# Designing a minibinder against spermidine N(1)-acetyltransferase

Target, spermidine N(1)-acetyltransferase from Bacillota: MYELRELQKEDILAINNWRKNIELIECLGAPFRYINLDVEYKWYENYLNNRQSNIRCAVVESNKKEIIKGLVSLTNINFINQSAVFHIMIGDDENRGKGIGYFATTELLNHAFNDINLNRIELTVLETNTRAIRLYERVGFKIEGTKRNSVYKNGEFVNMILMGILKEEYLK

Starting binder, 81 residues: SRLERVLRDLERAGERAEQGDKRGLTPEQRRDLLELARELRAAGPAASAEKRELQRGLRYYEGQNPDKAEASREARRILRQ

Predicted starting complex, target first:
Amino acid sequence: MYELRELQKEDILAINNWRKNIELIECLGAPFRYINLDVEYKWYENYLNNRQSNIRCAVVESNKKEIIKGLVSLTNINFINQSAVFHIMIGDDENRGKGIGYFATTELLNHAFNDINLNRIELTVLETNTRAIRLYERVGFKIEGTKRNSVYKNGEFVNMILMGILKEEYLK
Amino acid sequence: SRLERVLRDLERAGERAEQGDKRGLTPEQRRDLLELARELRAAGPAASAEKRELQRGLRYYEGQNPDKAEASREARRILRQ
Repeated sequence: MYELRELQKEDILAINNWRKNIELIECLGAPFRYINLDVEYKWYENYLNNRQSNIRCAVVESNKKEIIKGLVSLTNINFINQSAVFHIMIGDDENRGKGIGYFATTELLNHAFNDINLNRIELTVLETNTRAIRLYERVGFKIEGTKRNSVYKNGEFVNMILMGILKEEYLK
Repeated sequence: SRLERVLRDLERAGERAEQGDKRGLTPEQRRDLLELARELRAAGPAASAEKRELQRGLRYYEGQNPDKAEASREARRILRQ
């Protein structure tokens, strides 16, 4: 069984190590960068200072809650538009394909729609990340457009896909 | 309780899927799940904690058993009422 908890300082070492995994980073929109632990802790401190517009959770096994399996987030939370941007990173390659992404996404969407009353959640995903696109479609996200040549990956400019989901479309 | 039994059935089916057994819930387990969902809906707001717990178990199960999720999705629709 999985559950979500808020991101903790103790999670930061694991997250920093995930950023060294080239295969993981190639699935994400951000470029690979050398990021030391000091930079990662400053990112965490920035999160603590901006919690009103950001929610960041660890997905964990219920019997091993100290071990982060993935980072799932809502950013740019706007209470006037009732919207946010969704992000997810699953750190362990052996845990991919085991339903962790589906659980973490649907659990955080439940929180977004039913606990904090947002109406719209959106994301971008690499066009080449067909596994993530299929996962998001299973959750109920709909494709809304293509951001052409919007990121540079492995010597090429590639497209990002914009997807969104509305509260009325979400199964609880 | 029925809730505890259904949650255990969902967890075991998810764990079997991790080991390659994607058969999901049995017909009896699917009926038990749907009966519980209707029971919790009928109980209204007094069963809020139980509904949330069941919904979490269903999300776990669906993640592990994407091709065997029909009863699980129906249960979540029932609980939405």

The target's site combines its N-terminal Met1 and Tyr2, a largely helical stretch from Arg96 to Asp115, Arg138, and the C-terminal Tyr170, Leu171 and Lys172. The starting binder meets it mainly through helix 3, with help from helices 1 and 4.

None of these binders has been made or tested, so all structures and binding effects are predictions. Each design is compared with the parent, the best design so far.

## Design 1: R52I+G57V

We want a binder at least as good as the parent. Does R52I+G57V clear that bar?

Result: No, its predicted binding falls short. In the parent's helix 3, Arg52 forms a salt bridge with target Asp115, and Gly57 just grazes target Met1. Isoleucine cannot pair with a charge, and valine adds bulk. The variant has no reliable pose, and either mutation could be responsible.

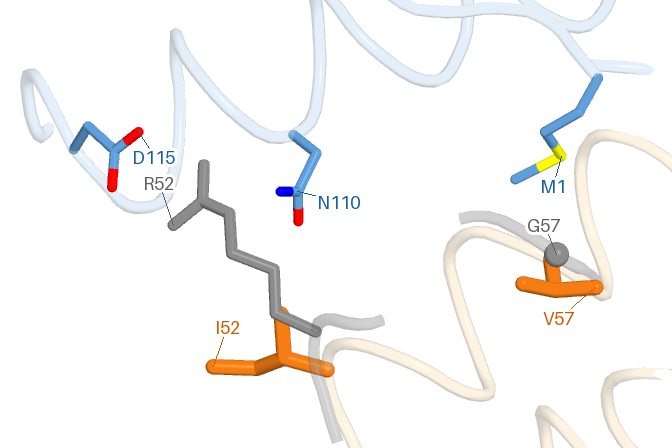
R52I+G57V near target Met1, Asn110 and Asp115, with old side chains gray, new ones orange and target residues blue. Only one of the repeated predictions is pictured each time, with dashes for its possible hydrogen bonds; the text follows the consensus of the predictions, so the two can differ.

## Design 2: Q64F

After Q64F, does the binder bind more or less avidly?

Result: More avidly, the prediction suggests. Gln64 in helix 3 hydrogen-bonds to the backbone of target Lys98. Phe64 instead nestles against target Tyr2, Arg96, Gly99 and Ile100, a patch that appears to welcome a nonpolar ring. Binder Glu18 also gains a hydrogen bond and packing with Tyr2, and a salt bridge with Arg96. Q64F is carried forward.

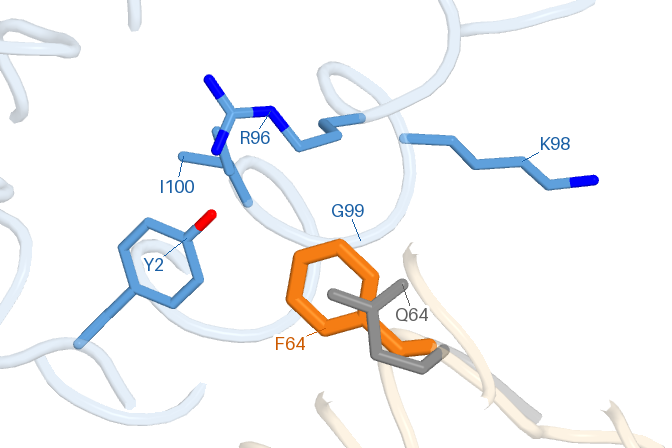
Q64F with target Tyr2, Arg96, Lys98, Gly99 and Ile100.

## Design 3: E18Y

Does E18Y give better affinity than the parent has?

Result: No, far poorer predicted affinity. Glu18 in helix 1 lies against target Tyr2 and Arg96, making polar bonds to both. With tyrosine there, the binder finds no dependable placement. The ring may be too bulky to take over that polar role.

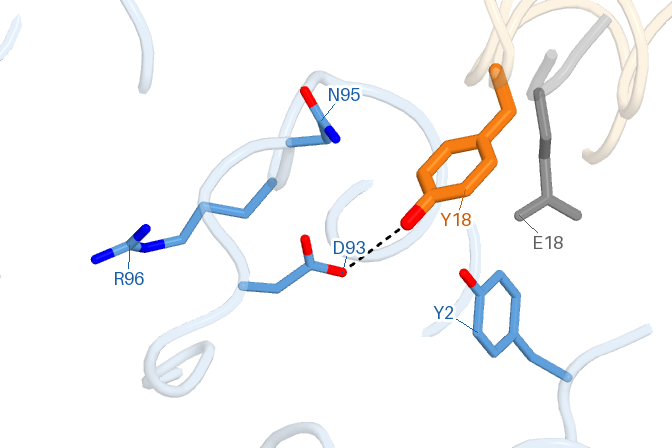
E18Y with target Tyr2, Asp93, Asn95 and Arg96.

## Design 4: E62M

Does E62M match or beat the parent?

Result: No, it is predicted to fall short. Met62 in helix 3 keeps the glutamate's packing on target Tyr102 and its backbone hydrogen bond to target Arg138. It loses the hydrogen bond to Tyr102, a likely cost. Binder Arg59 gains packing on target Glu107, but target Arg96 loses its salt bridge with binder Glu18 and its contact with binder Phe64.

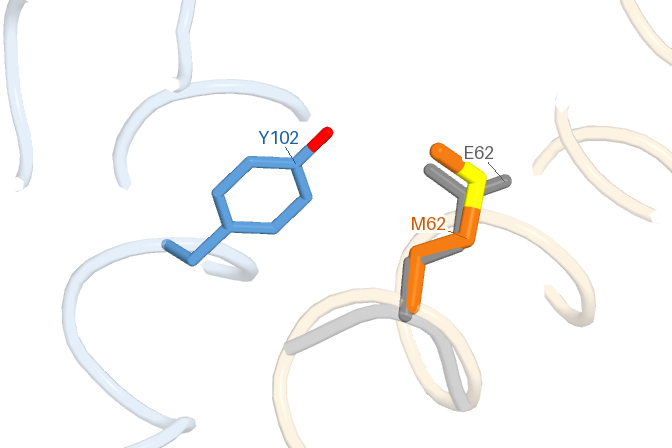
E62M with target Tyr102.

## Design 5: E11M+E18M

With E11M+E18M, is binding more or less avid?

Result: Much less avid, as modelled. In helix 1, Met11 touches target Met1 just as Glu11 does. Met18 still rests on target Arg96 but has no salt bridge and no contact with target Tyr2. Binder Phe64 also slips off target Arg96 and Ile100. The contacts point toward position 18, though its effect is not isolated.

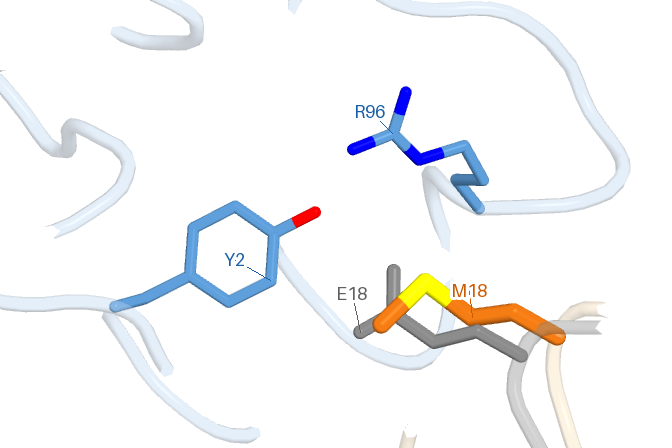
E18M with target Tyr2 and Arg96.

## Design 6: R59K+F64M

Does R59K+F64M improve on the parent's affinity?

Result: No, computed affinity is far poorer. Arg59 in helix 3 lies across target Phe103, Thr106 and Asn110, forms a salt bridge with Glu107, and hydrogen-bonds to Asn110 and Tyr170. Lysine keeps the charge but lacks arginine's broad hydrogen-bonding head, while methionine replaces the flat ring of binder Phe64 with a flexible chain. No convincing pose emerges, and either change could be the cause.

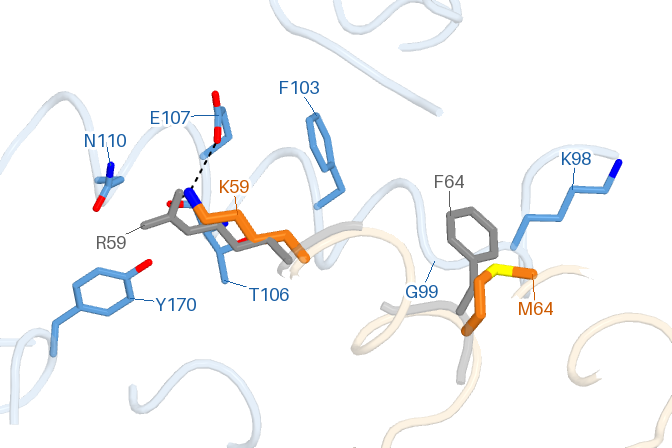
R59K+F64M with target Gly99, Phe103, Thr106, Glu107, Asn110 and Tyr170.

## Design 7: R52N+R56N

The bar is the parent. Does R52N+R56N clear it?

Result: No, modelled binding falls short. These helix 3 arginines form salt bridges, Arg52 with target Asp115 and Arg56 with target Glu107. Asn52 makes no lasting contact, and Asn56 keeps only the packing on target Phe103. Short, neutral side chains seem poorly suited to these acidic partners. Binder Tyr60 also loses contact with Phe103.

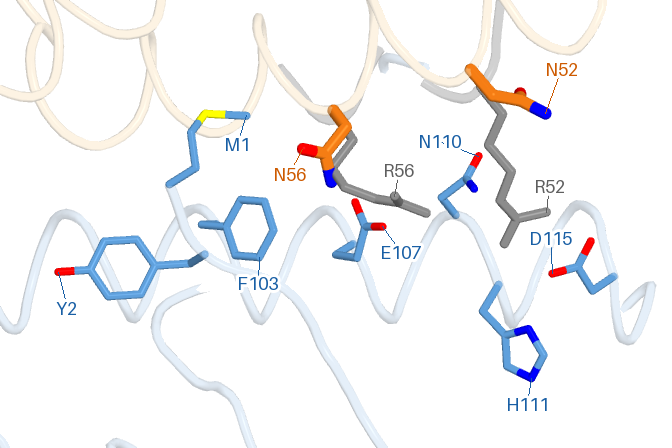
R52N+R56N with target Phe103, Glu107 and Asp115.

## Design 8: E62F+G63Y

After E62F+G63Y, does the binder hold the target more or less avidly?

Result: Far less avidly, by prediction. Phenylalanine cannot reproduce the hydrogen bond from binder Glu62 to target Tyr102. Next along helix 3, Gly63 only brushes target Gly99, Tyr102 and Arg138. The added rings may crowd this spot, but the pose is too uncertain to show it.

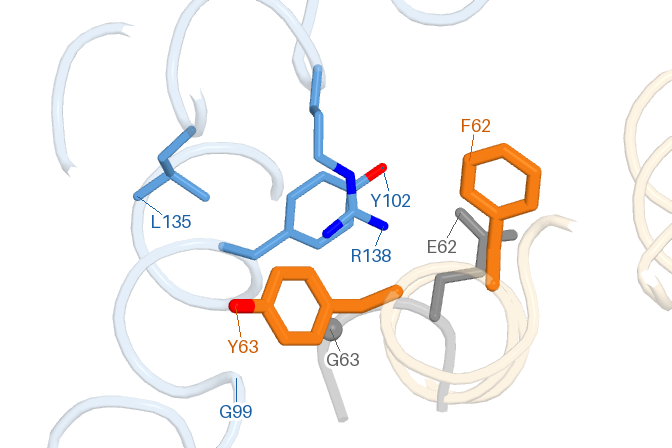
E62F+G63Y with target Gly99, Tyr102, Leu135 and Arg138.

## Design 9: E62L

Does E62L give the binder better affinity?

Result: No, poorer affinity is expected. Like methionine, Leu62 keeps the packing on target Tyr102 and the backbone bond to target Arg138, but cannot hydrogen-bond to Tyr102. Binder Arg76 picks up a bond to that tyrosine, while binder Phe64 again leaves target Arg96. Both single mutations suggest that the glutamate's polar tip matters.

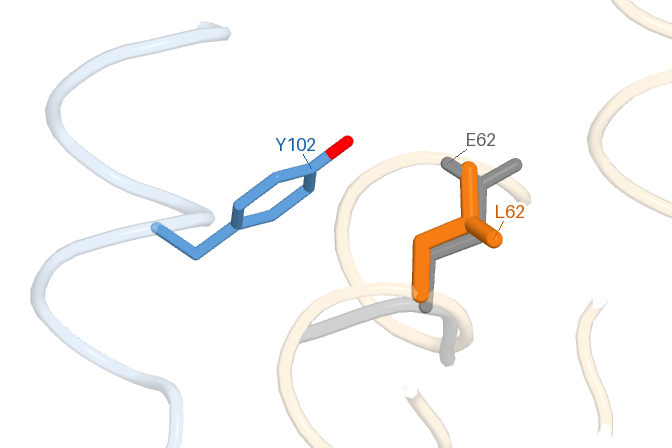
E62L with target Tyr102.

## Design 10: G63R

Is the G63R variant at least as good as the parent?

Result: No, it falls far short in the prediction. Binder Gly63 skims target Gly99, Tyr102 and Arg138, and with arginine in its place no trustworthy pose is found. There may be little room between the helices, and a positive charge near Arg138 could add repulsion.

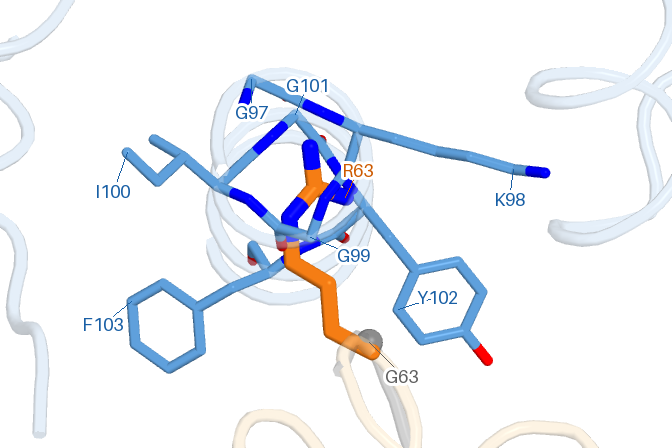
G63R, laid onto the parent's pose, with target residues Gly97 to Phe103.

## Design 11: R56Y+F64Y

Does R56Y+F64Y make binding more or less avid?

Result: Much less avid, the model indicates. Binder Arg56 packs against target Phe103 and pairs with Glu107, a salt bridge tyrosine cannot make. At binder position 64, tyrosine adds a hydroxyl to the ring that sits by target Tyr2 and Ile100. The variant's placement is unreliable, and the two effects cannot be separated.

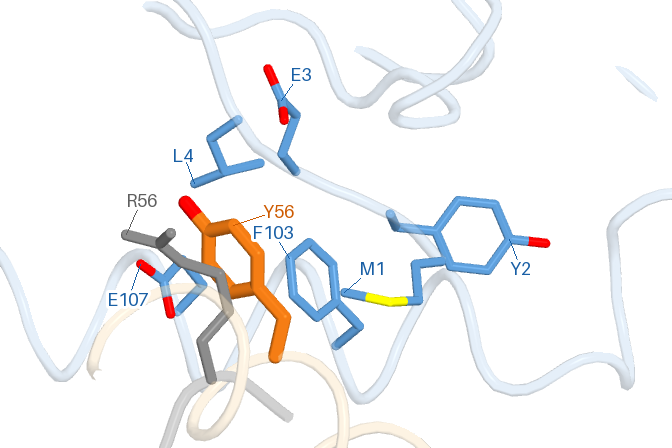
R56Y with target Met1, Tyr2, Phe103 and Glu107.

## Design 12: L7M+R80Y

Does L7M+R80Y give better affinity than the parent has?

Result: Yes, far better predicted affinity. In helix 1, Leu7 has no consistent target contact, whereas Met7 reaches target Met1. In helix 4, Tyr80 keeps Arg80's packing on target Lys172 but gives up its packing and backbone hydrogen bond with Leu171. Removing a positive charge beside a lysine may help.

Binder Gln55 gains packing and a backbone bond with Lys172, and binder Arg56 trades its salt bridge for a bond to the backbone of target Tyr2. Neither mutation can be credited alone, and both are carried forward.

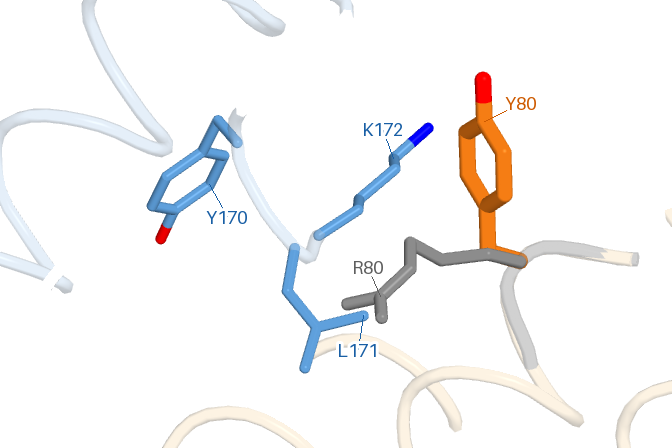
R80Y with target Tyr170, Leu171 and Lys172.

## Design 13: R52H

We need to equal the new parent or beat it. Does R52H manage that?

Result: No, computed binding falls far short. His52 loses the salt bridge with target Asp115 and finds no stable replacement. Histidine is shorter than arginine and mostly neutral, which probably explains this. Binder Glu18 also loses its packing on target Tyr2 and Arg96, and binder Gln55 its packing on target Lys172.

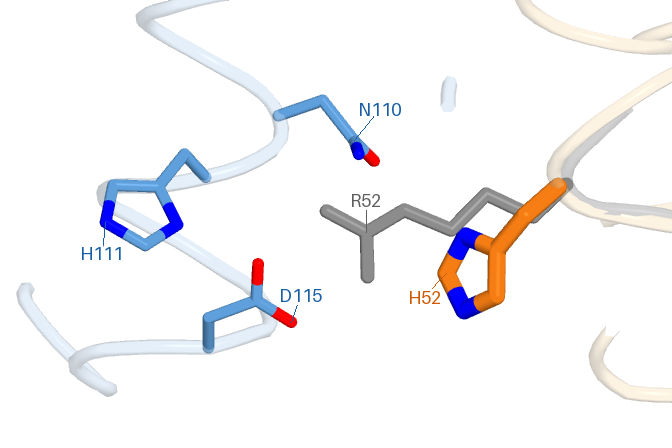
R52H with target Asn110, His111 and Asp115.

## Design 14: Y60K+F64A

After Y60K+F64A, is the target bound more or less avidly?

Result: Far less avidly, as computed. Tyr60 in helix 3 covers target Met1, Tyr2 and Phe103, beside the patch occupied by binder Phe64. Replacing these rings with a charged chain and a methyl group leaves no credible pose. Lost nonpolar packing is a plausible cause, though each mutation's share is unknown.

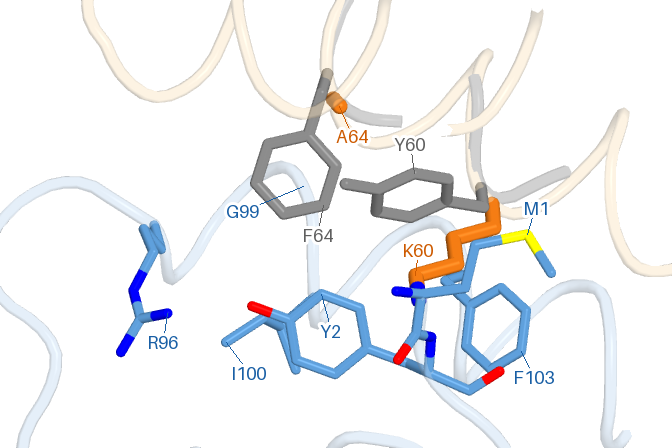
Y60K+F64A, laid onto the parent's pose, with target Met1, Tyr2, Arg96, Gly99, Ile100 and Phe103.

## Design 15: E18Q

Does E18Q raise affinity above the parent's?

Result: No, predicted affinity is about equal, and the parent stays. Gln18 still packs against target Arg96 and replaces the salt bridge with a hydrogen bond, while losing contact with target Tyr2. The charge therefore seems dispensable. Alongside the tyrosine and methionine designs, this suggests that a glutamate-sized polar side chain is what suits Arg96.

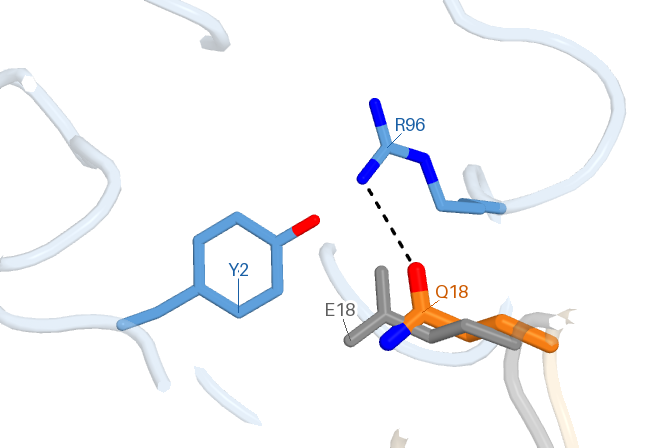
E18Q with target Tyr2 and Arg96.

## Design 16: M7G+R76Q

Does M7G+R76Q reach the bar set by the parent?

Result: No, it is expected to fall short. Binder Gly7 has no side chain to reach target Met1. In helix 4, Gln76 still touches target Leu171 but lacks Arg76's hydrogen bond to its backbone. Binder Tyr80 gains contact with target Tyr170 and Leu171, while binder Gln55 lets go of target Lys172. Either mutation may account for the decline.

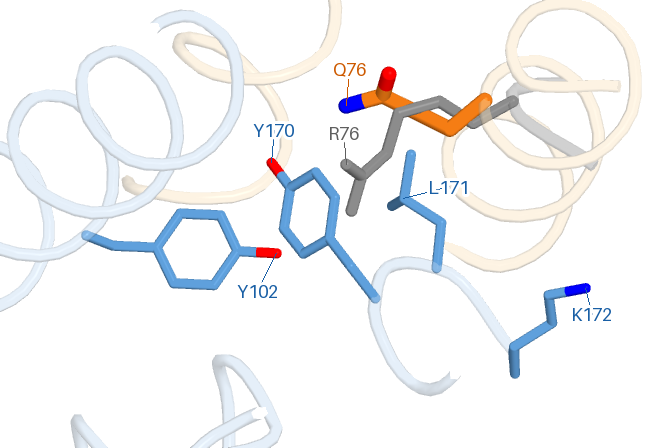
R76Q with target Tyr102, Tyr170, Leu171 and Lys172.

## The best design and what this target wants

Design 12 is the best overall, carrying L7M+Q64F+R80Y. Its modelled interface is confident, and it is predicted to bind far better than the starting binder.

Final sequence: SRLERVMRDLERAGERAEQGDKRGLTPEQRRDLLELARELRAAGPAASAEKRELQRGLRYYEGFNPDKAEASREARRILYQ

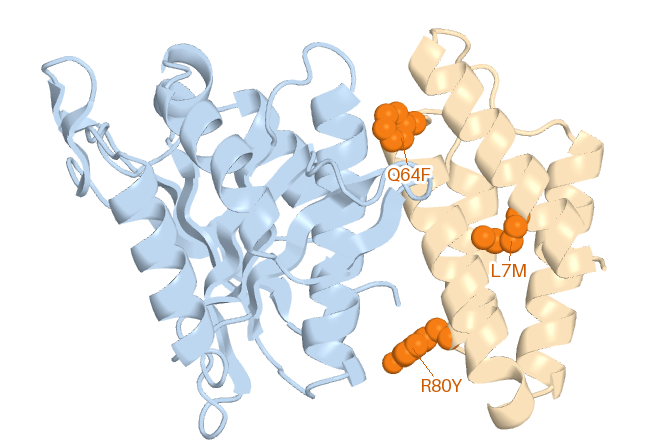
The final complex, with the target pale blue, the binder pale orange and the side chains changed from the start as orange spheres.

The predictions favor an interface built on binder helix 3, with aromatic packing and well-placed polar partners. Phenylalanine suits position 64, against target Tyr2, Arg96, Gly99 and Ile100. Arginine suits position 52, opposite target Asp115, and glutamate suits position 62, beside target Tyr102. Tyr60, Arg56 and Arg59 surround target Phe103 and look worth keeping, although they are changed only in combination with other mutations.

On the flanking helices, the predictions favor glutamate or glutamine at binder position 18, facing target Arg96. They also favor Met7 and Tyr80 as a pair, touching target Met1 and Lys172 respectively, with binder Arg76 retained beside target Leu171.

They argue against large side chains in place of binder Gly63, nonpolar residues at 62, tyrosine at 18, and shorter, uncharged replacements for Arg52. Every design that gives up Phe64 is also predicted to bind far more weakly, though each carries a second mutation.